# Nanobody design against archaeal ribosomal protein eL33

The target is eL33, a protein of the archaeal large ribosomal subunit.

Target sequence: MVYAMRAVIVSFRRSGNNQYERYALIRIDGVEDYKSAHKYIGRKVIWIHPRTRTRIHGKIIRVHGKNGIVLASFRRGLPGQALGTSVELR

Starting nanobody: DVQLVESGGGVVQPGGSLRLSCVASGYTGSFLYMGWYRQAPGKEREKVAHISLSGTTEYADSAKGRFTISRDESKNTVYLQMNSLRPEDTAAYYCRALGSRNYRFYWGQGTLVTVSS

Here is the predicted structure of the unmutated complex.
């Protein structure tokens, strides 16, 4: 089975001292501008904890900036170790 | 300018081992992840393994149990230890990294691995 990287958590939106964040910026492979990113609004994303395999569901809610980054809202806060890891893109 | 330079490729017999290295230069900051892809002749480039800044690893099914990815943060270097090599592992192996400040993907030039008797 071929493993393919499609989307990566690149940053969190932080509030105060909380290191668990519901909102994350995502870089989607091959998506480099606003127009390309816009078509992903509404797409579901799933983050899977590397150790426990717990799944945290989210949704792409808007484009962030002009370079193809998207913002996703997750049902629960992601741990800090999610930074730089893959998400499944539905 | 950012450069990713792979090394450690070569010719090895089936069952052998190789250790690939990829050194990144020209980037101010950390990489959110570094990893390895490979492309065999006539095939699509496929992911092999990735490791995040926090040390979280992800492996393709074909690599699990045989390959180990690691990184050295002080040297901006990622390694791929390949054990129990098979002819099917013959490919060009490419390093890939994702910049923490600009969120851009970078590619290396590749290093050739040939597994044959």

The site spans target strand residues including Arg6, Val8, Val10, Arg27 and Gly84 to Ser86, loop residues Asp29, Pro50, Ile69 and Leu83, and helical Gly80 and Gln81. Numbering is sequential along each chain, not an antibody scheme.

Every structure and outcome here is a computed prediction, not a laboratory measurement. Mutations are always in the binder, and each mutant is built on and compared with the baseline, the best design so far.

Mutant 1 is p.Thr56Ala. In CDR2, Thr56 rests against target Pro50 and Thr85. Binding is expected to stay about level, so the baseline stands. Alanine keeps only the Pro50 contact, suggesting that the threonine hydroxyl contributes little.

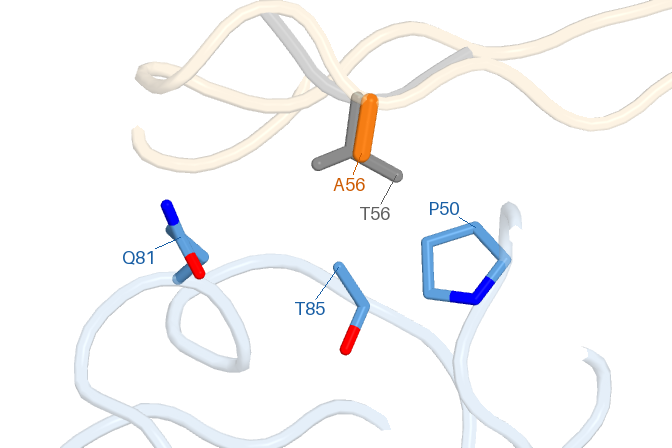
Close-up of p.Thr56Ala, old side chain gray and new orange, with target Pro50, Gln81 and Thr85 in blue. These views use one predicted model apiece and draw its polar contacts as dashes; some don't hold up in repeat predictions, and the text doesn't count them.

Mutant 2 is p.Thr56Tyr + p.Tyr103Asn. Thr56 meets target Pro50 and Thr85, while Tyr103 in CDR3 covers target Val10 and Ile69 and makes a backbone hydrogen bond to Arg27. The pair shows a predicted loss of affinity and is dropped. Tyr56 adds target Gln81 and Asn103 keeps the old partners. Asparagine may cover that nonpolar patch poorly, but either mutation could be responsible.

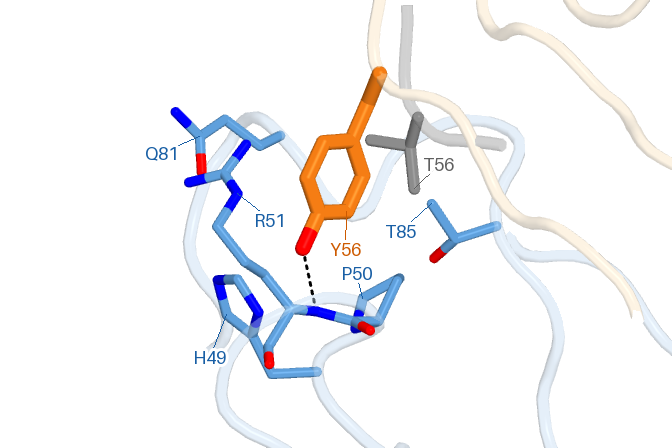
Close-up of p.Thr56Tyr with target Pro50, Gln81 and Thr85.

Mutant 3 is p.His50Trp + p.Glu58Ser, both in CDR2. His50 has no steady contact, whereas Glu58 hydrogen-bonds to target Ser86, including its backbone. The modelled effect is strongly unfavorable, and neither is kept. No reliable binding arrangement emerges, perhaps because serine is too short for those bonds or tryptophan crowds the interface.

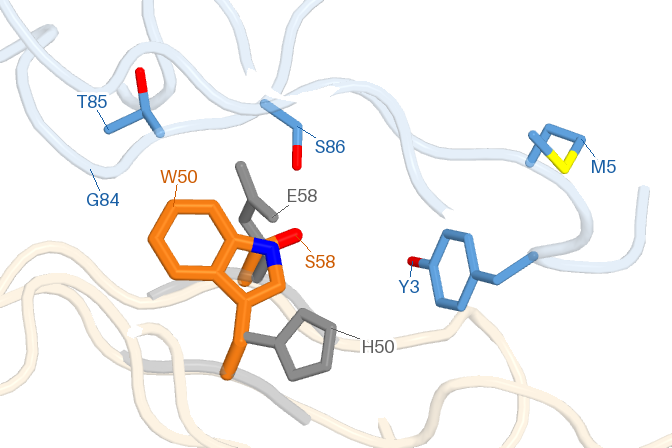
Close-up of p.His50Trp + p.Glu58Ser with target Met5, Thr85 and Ser86.

Mutant 4 is p.Ser54Asn + p.Thr56Ile, both in CDR2. Ser54 grazes target Gln81, and Thr56 lies on Pro50 and Thr85. The pair is predicted to strengthen binding and becomes the baseline. Ile56 contacts target Pro50, Gln81 and Thr85, Asn54 brushes Gly80, Gln81 and Leu83, and binder Leu53 now meets target Leu83. Fuller nonpolar packing is a plausible reason, though the mutations are not separated.

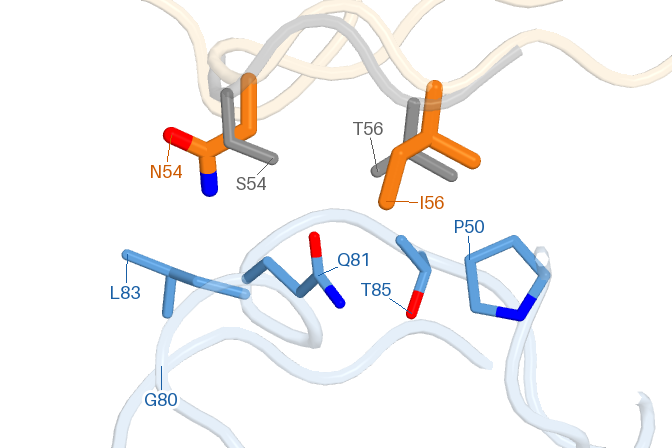
Close-up of p.Ser54Asn + p.Thr56Ile with target Pro50, Gln81, Leu83 and Thr85.

Mutant 5 is p.Ser52Phe + p.Ile56Ser. Ser52 in CDR2 sits against target Gly84, and Ile56 against Pro50, Gln81 and Thr85. Binding is expected to decrease sharply, so the baseline stays. The binder has no dependable placement. A ring may not fit against the glycine, and serine gives up isoleucine's nonpolar surface.

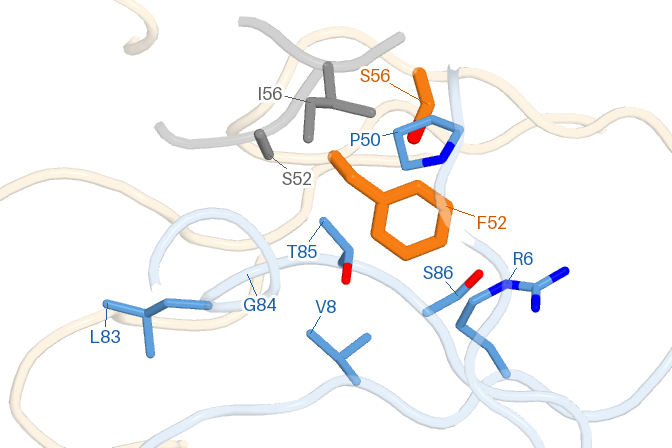
Close-up of p.Ser52Phe + p.Ile56Ser with target Pro50, Gly84 and Thr85.

Mutant 6 is p.Phe105Ile. Phe105 in CDR3 lies against target Arg27 and Asp29. The mutant shows essentially no change in predicted affinity and is not adopted. Isoleucine retains only Arg27, while binder Tyr37 and Arg96 approach target Arg6, the latter pairing like charges. The ring appears dispensable here.

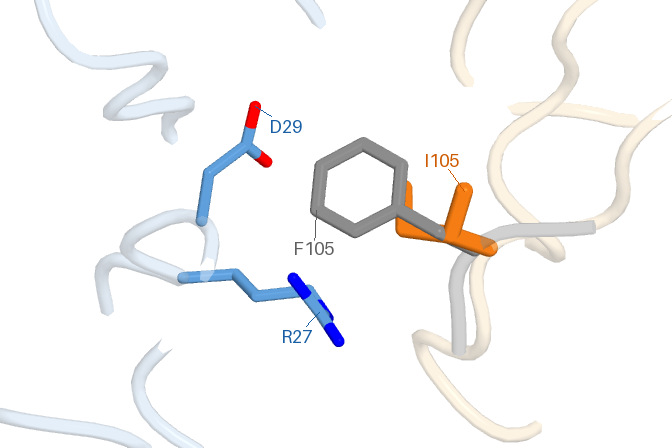
Close-up of p.Phe105Ile with target Arg27 and Asp29.

Mutant 7 is p.Leu32Tyr + p.Ile56Tyr. Leu32 in CDR1 bridges target Val10 and Leu83, and Ile56 covers Pro50, Gln81 and Thr85. The computed effect is highly unfavorable, and both are discarded. The complex cannot be modelled with confidence. Either tyrosine may be too bulky for a spot that suits an aliphatic side chain.

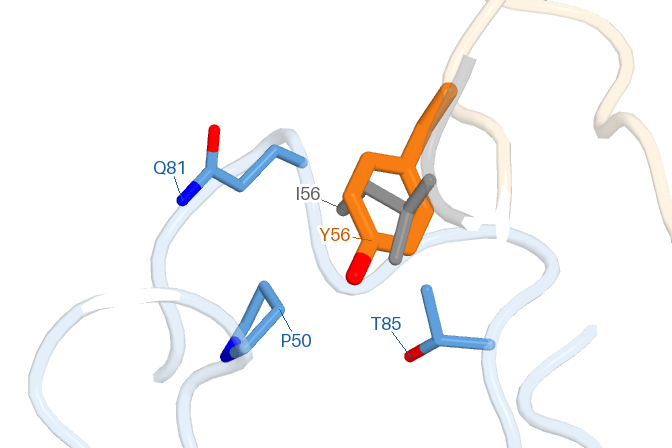
Close-up of p.Ile56Tyr with target Pro50, Gln81 and Thr85.

Mutant 8 is p.Tyr33Pro. Tyr33 in CDR1 contacts target Val8. The screen predicts roughly unchanged binding, and the baseline holds. Proline still reaches Val8, although binder Leu53 loses target Leu83. Neither the aromatic ring nor its hydroxyl seems necessary.

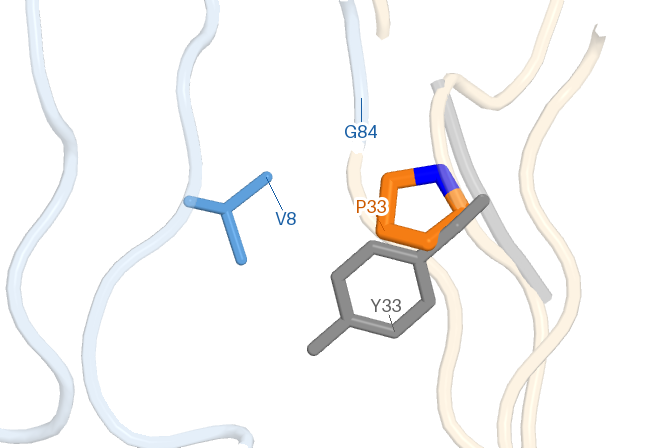
Close-up of p.Tyr33Pro with target Val8 and Gly84.

Mutant 9 is p.Ile56Ser alone, replacing the residue that covers target Pro50, Gln81 and Thr85. Binding is expected to fall steeply, and isoleucine stays. Serine only skims those residues and binder Leu53 leaves target Leu83, while a new hydrogen bond from binder Asn54 to the target's Gln81 backbone fails to compensate. Since alanine was tolerated in the starting design, polarity may matter as well as size.

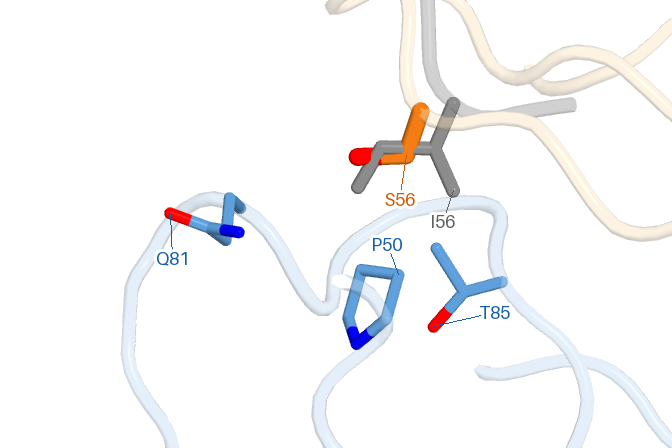
Close-up of p.Ile56Ser with target Pro50, Gln81 and Thr85.

Mutant 10 is p.Ser52Val. Ser52 lies against target Gly84. The mutant shows a large predicted loss of affinity and is set aside. No convincing binding mode remains. Glycine allows a close approach to the target backbone, so even valine's branch may be too much, as phenylalanine may have been.

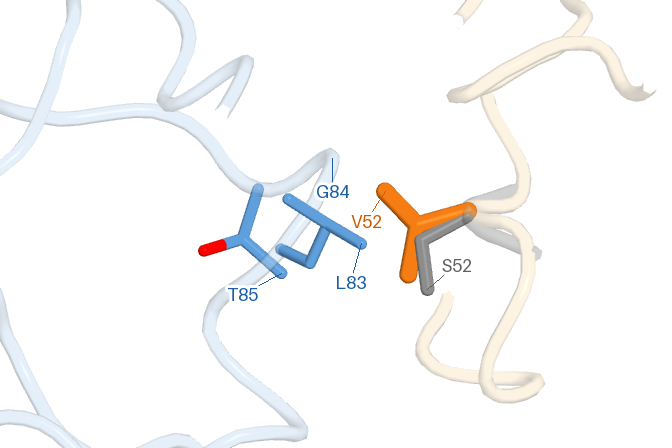
Close-up of p.Ser52Val laid onto the baseline's pose, with target Leu83, Gly84 and Thr85.

Mutant 11 is p.Tyr33Met. Tyr33 rests on target Val8. The modelled effect is favorable, making this the new baseline. Methionine only brushes target Gly84, so its contacts do not explain the gain.

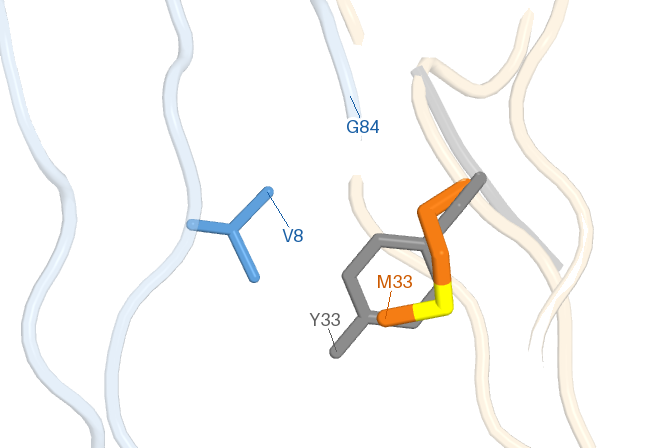
Close-up of p.Tyr33Met with target Val8 and Gly84.

Mutant 12 is p.His50Ile + p.Tyr103Trp. His50 grazes target Ser86, while Tyr103 covers Val10 and Ile69 and bonds through its backbone to Arg27. Binding is predicted to remain about the same, and neither is carried forward. Ile50 reaches target Met5, and Trp103 adds Ser11 and Leu25 to the existing contacts. There seems to be room for a larger ring, without evident benefit.

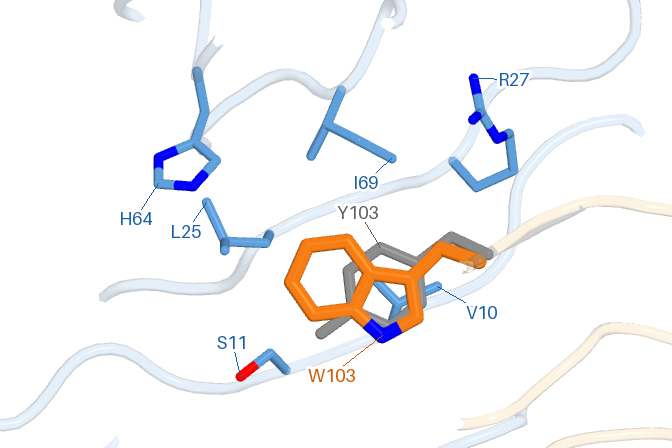
Close-up of p.Tyr103Trp with target Val10, Ser11, Leu25, Arg27 and Ile69.

Mutant 13 is p.Asn54Leu + p.Leu98Val. Asn54 lightly touches target Gly80, Gln81 and Leu83, and Leu98 in CDR3 sits on Val8. Binding is expected to decrease, so the baseline is unchanged. Leu54 settles on target Gln81, but Val98 only skims Val8 and Val10, and binder Leu53 loses target Leu83. Looser nonpolar packing may be the cause.

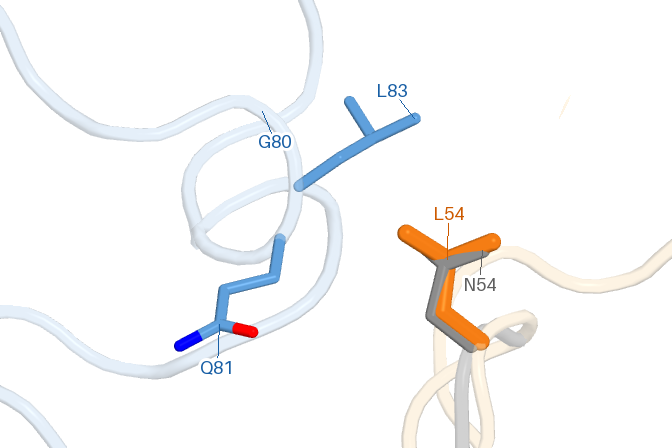
Close-up of p.Asn54Leu with target Gly80, Gln81 and Leu83.

Mutant 14 is p.Leu98Gly + p.Phe105Ile. In this baseline both residues contact target Val8, and Phe105 also meets Arg27 and Asp29. Predicted affinity drops greatly, and the pair is rejected. The binder's position becomes uncertain. Ile105 was tolerated on an earlier baseline, which casts suspicion on Gly98: it cannot cover Val8 and may loosen the loop.

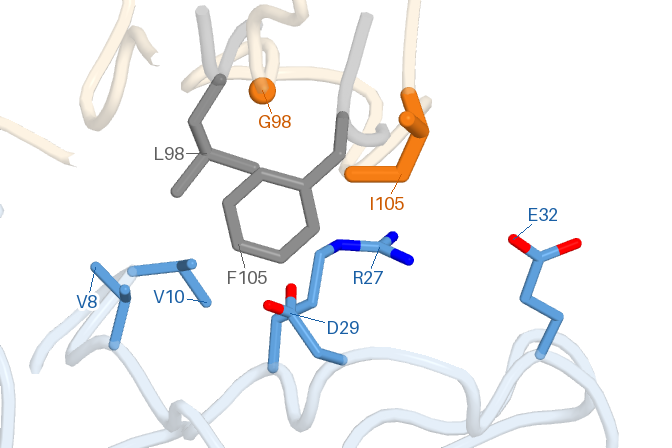
Close-up of p.Leu98Gly + p.Phe105Ile with target Val8, Val10, Arg27 and Asp29.

Mutant 15 is p.Ile56Thr + p.Phe105His. Ile56 contacts target Pro50, Gln81 and Thr85, and Phe105 contacts Val8, Arg27 and Asp29. The computed effect is very unfavorable, and the baseline remains. No trustworthy complex results. Both mutations put polar groups at packing positions, and either could account for the loss.

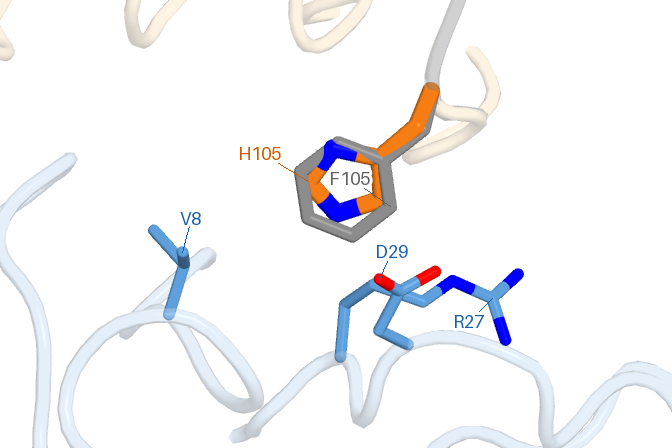
Close-up of p.Phe105His laid onto the baseline's pose, with target Val8, Arg27 and Asp29.

Mutant 16 is p.Leu98Val alone, shortening the side chain on target Val8. It is predicted to weaken binding, so leucine stays. Valine again only skims Val8 and Val10, and binder Leu53 loses target Leu83, although binder His50 gains a hydrogen bond to target Ser86. Leucine's reach probably matters, and this mutation could suffice to explain mutant 13.

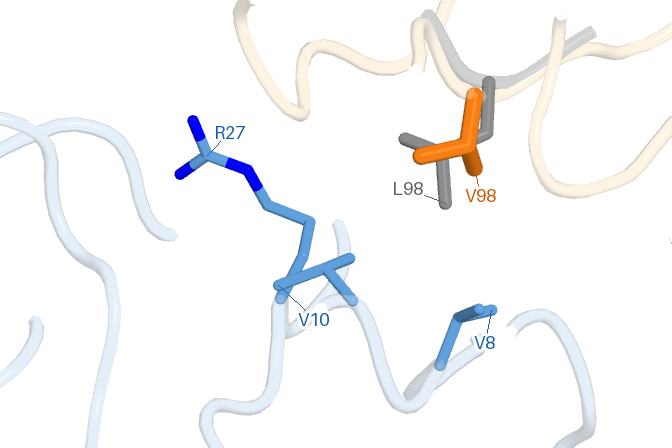
Close-up of p.Leu98Val with target Val8, Val10 and Arg27.

Mutant 17 is p.Met33Gln + p.Leu53Ile. Met33 brushes target Gly84, and Leu53 in CDR2 contacts Leu83. Binding is expected to increase, and the pair becomes the baseline. Gln33 lies on target Val8 and hydrogen-bonds to the Gly84 backbone, Ile53 keeps Leu83, and binder framework Lys47 meets target Arg6 despite their like charges. The new hydrogen bond may help, but neither mutation is tested alone.

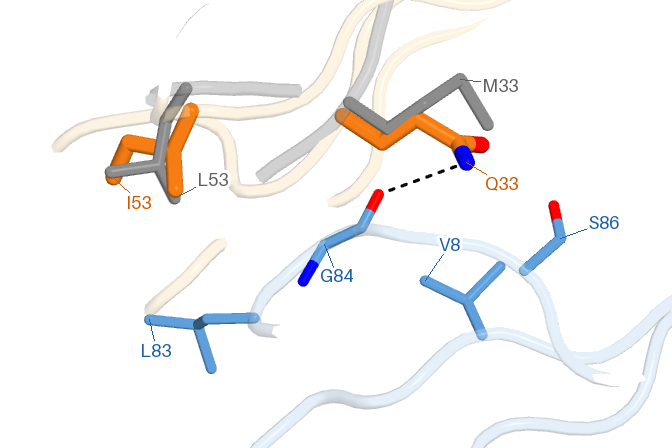
Close-up of p.Met33Gln + p.Leu53Ile with target Val8, Leu83 and Gly84.

The best design is mutant 17, which carries p.Tyr33Gln + p.Leu53Ile + p.Ser54Asn + p.Thr56Ile relative to the start. It is predicted to bind far better than the starting nanobody, with a confidently modelled interface.

Final nanobody: DVQLVESGGGVVQPGGSLRLSCVASGYTGSFLQMGWYRQAPGKEREKVAHISINGITEYADSAKGRFTISRDESKNTVYLQMNSLRPEDTAAYYCRALGSRNYRFYWGQGTLVTVSS

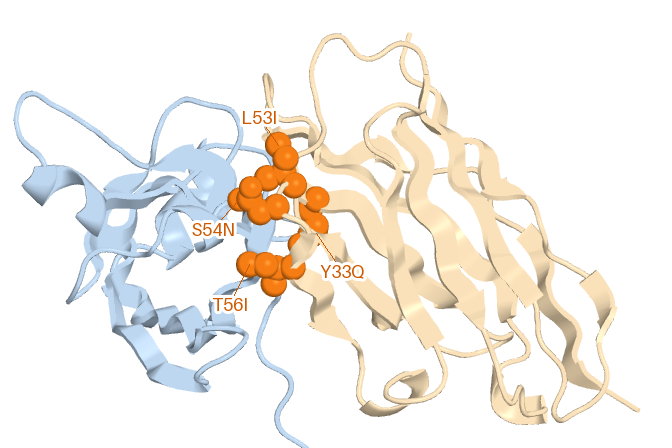
The final complex, target pale blue and binder pale orange, with side chains that differ from the start as orange spheres.

The predictions favor aliphatic cover for this target's nonpolar patches: binder Ile56 on target Pro50, Gln81 and Thr85, binder Leu98 on target Val8, and binder Leu32 and Ile53 around target Leu83. Binder position 52 appears to need a small residue such as serine against target Gly84. Position 103 accommodates a large aromatic over target Val10 and Ile69, and position 105 a nonpolar side chain against target Arg27.

The favored design also keeps polar anchors, whose individual contributions are untested: binder Gln33 to the target's Gly84 backbone, binder Glu58 to target Ser86, and a salt bridge from binder Arg96 to target Asp29. The predictions argue most clearly against valine at binder position 52, serine at 56 and shortening Leu98. Tyrosine at 32 or 56, tryptophan at 50, serine at 58, asparagine at 103 and histidine at 105 also warrant caution, though each appears only in paired mutations.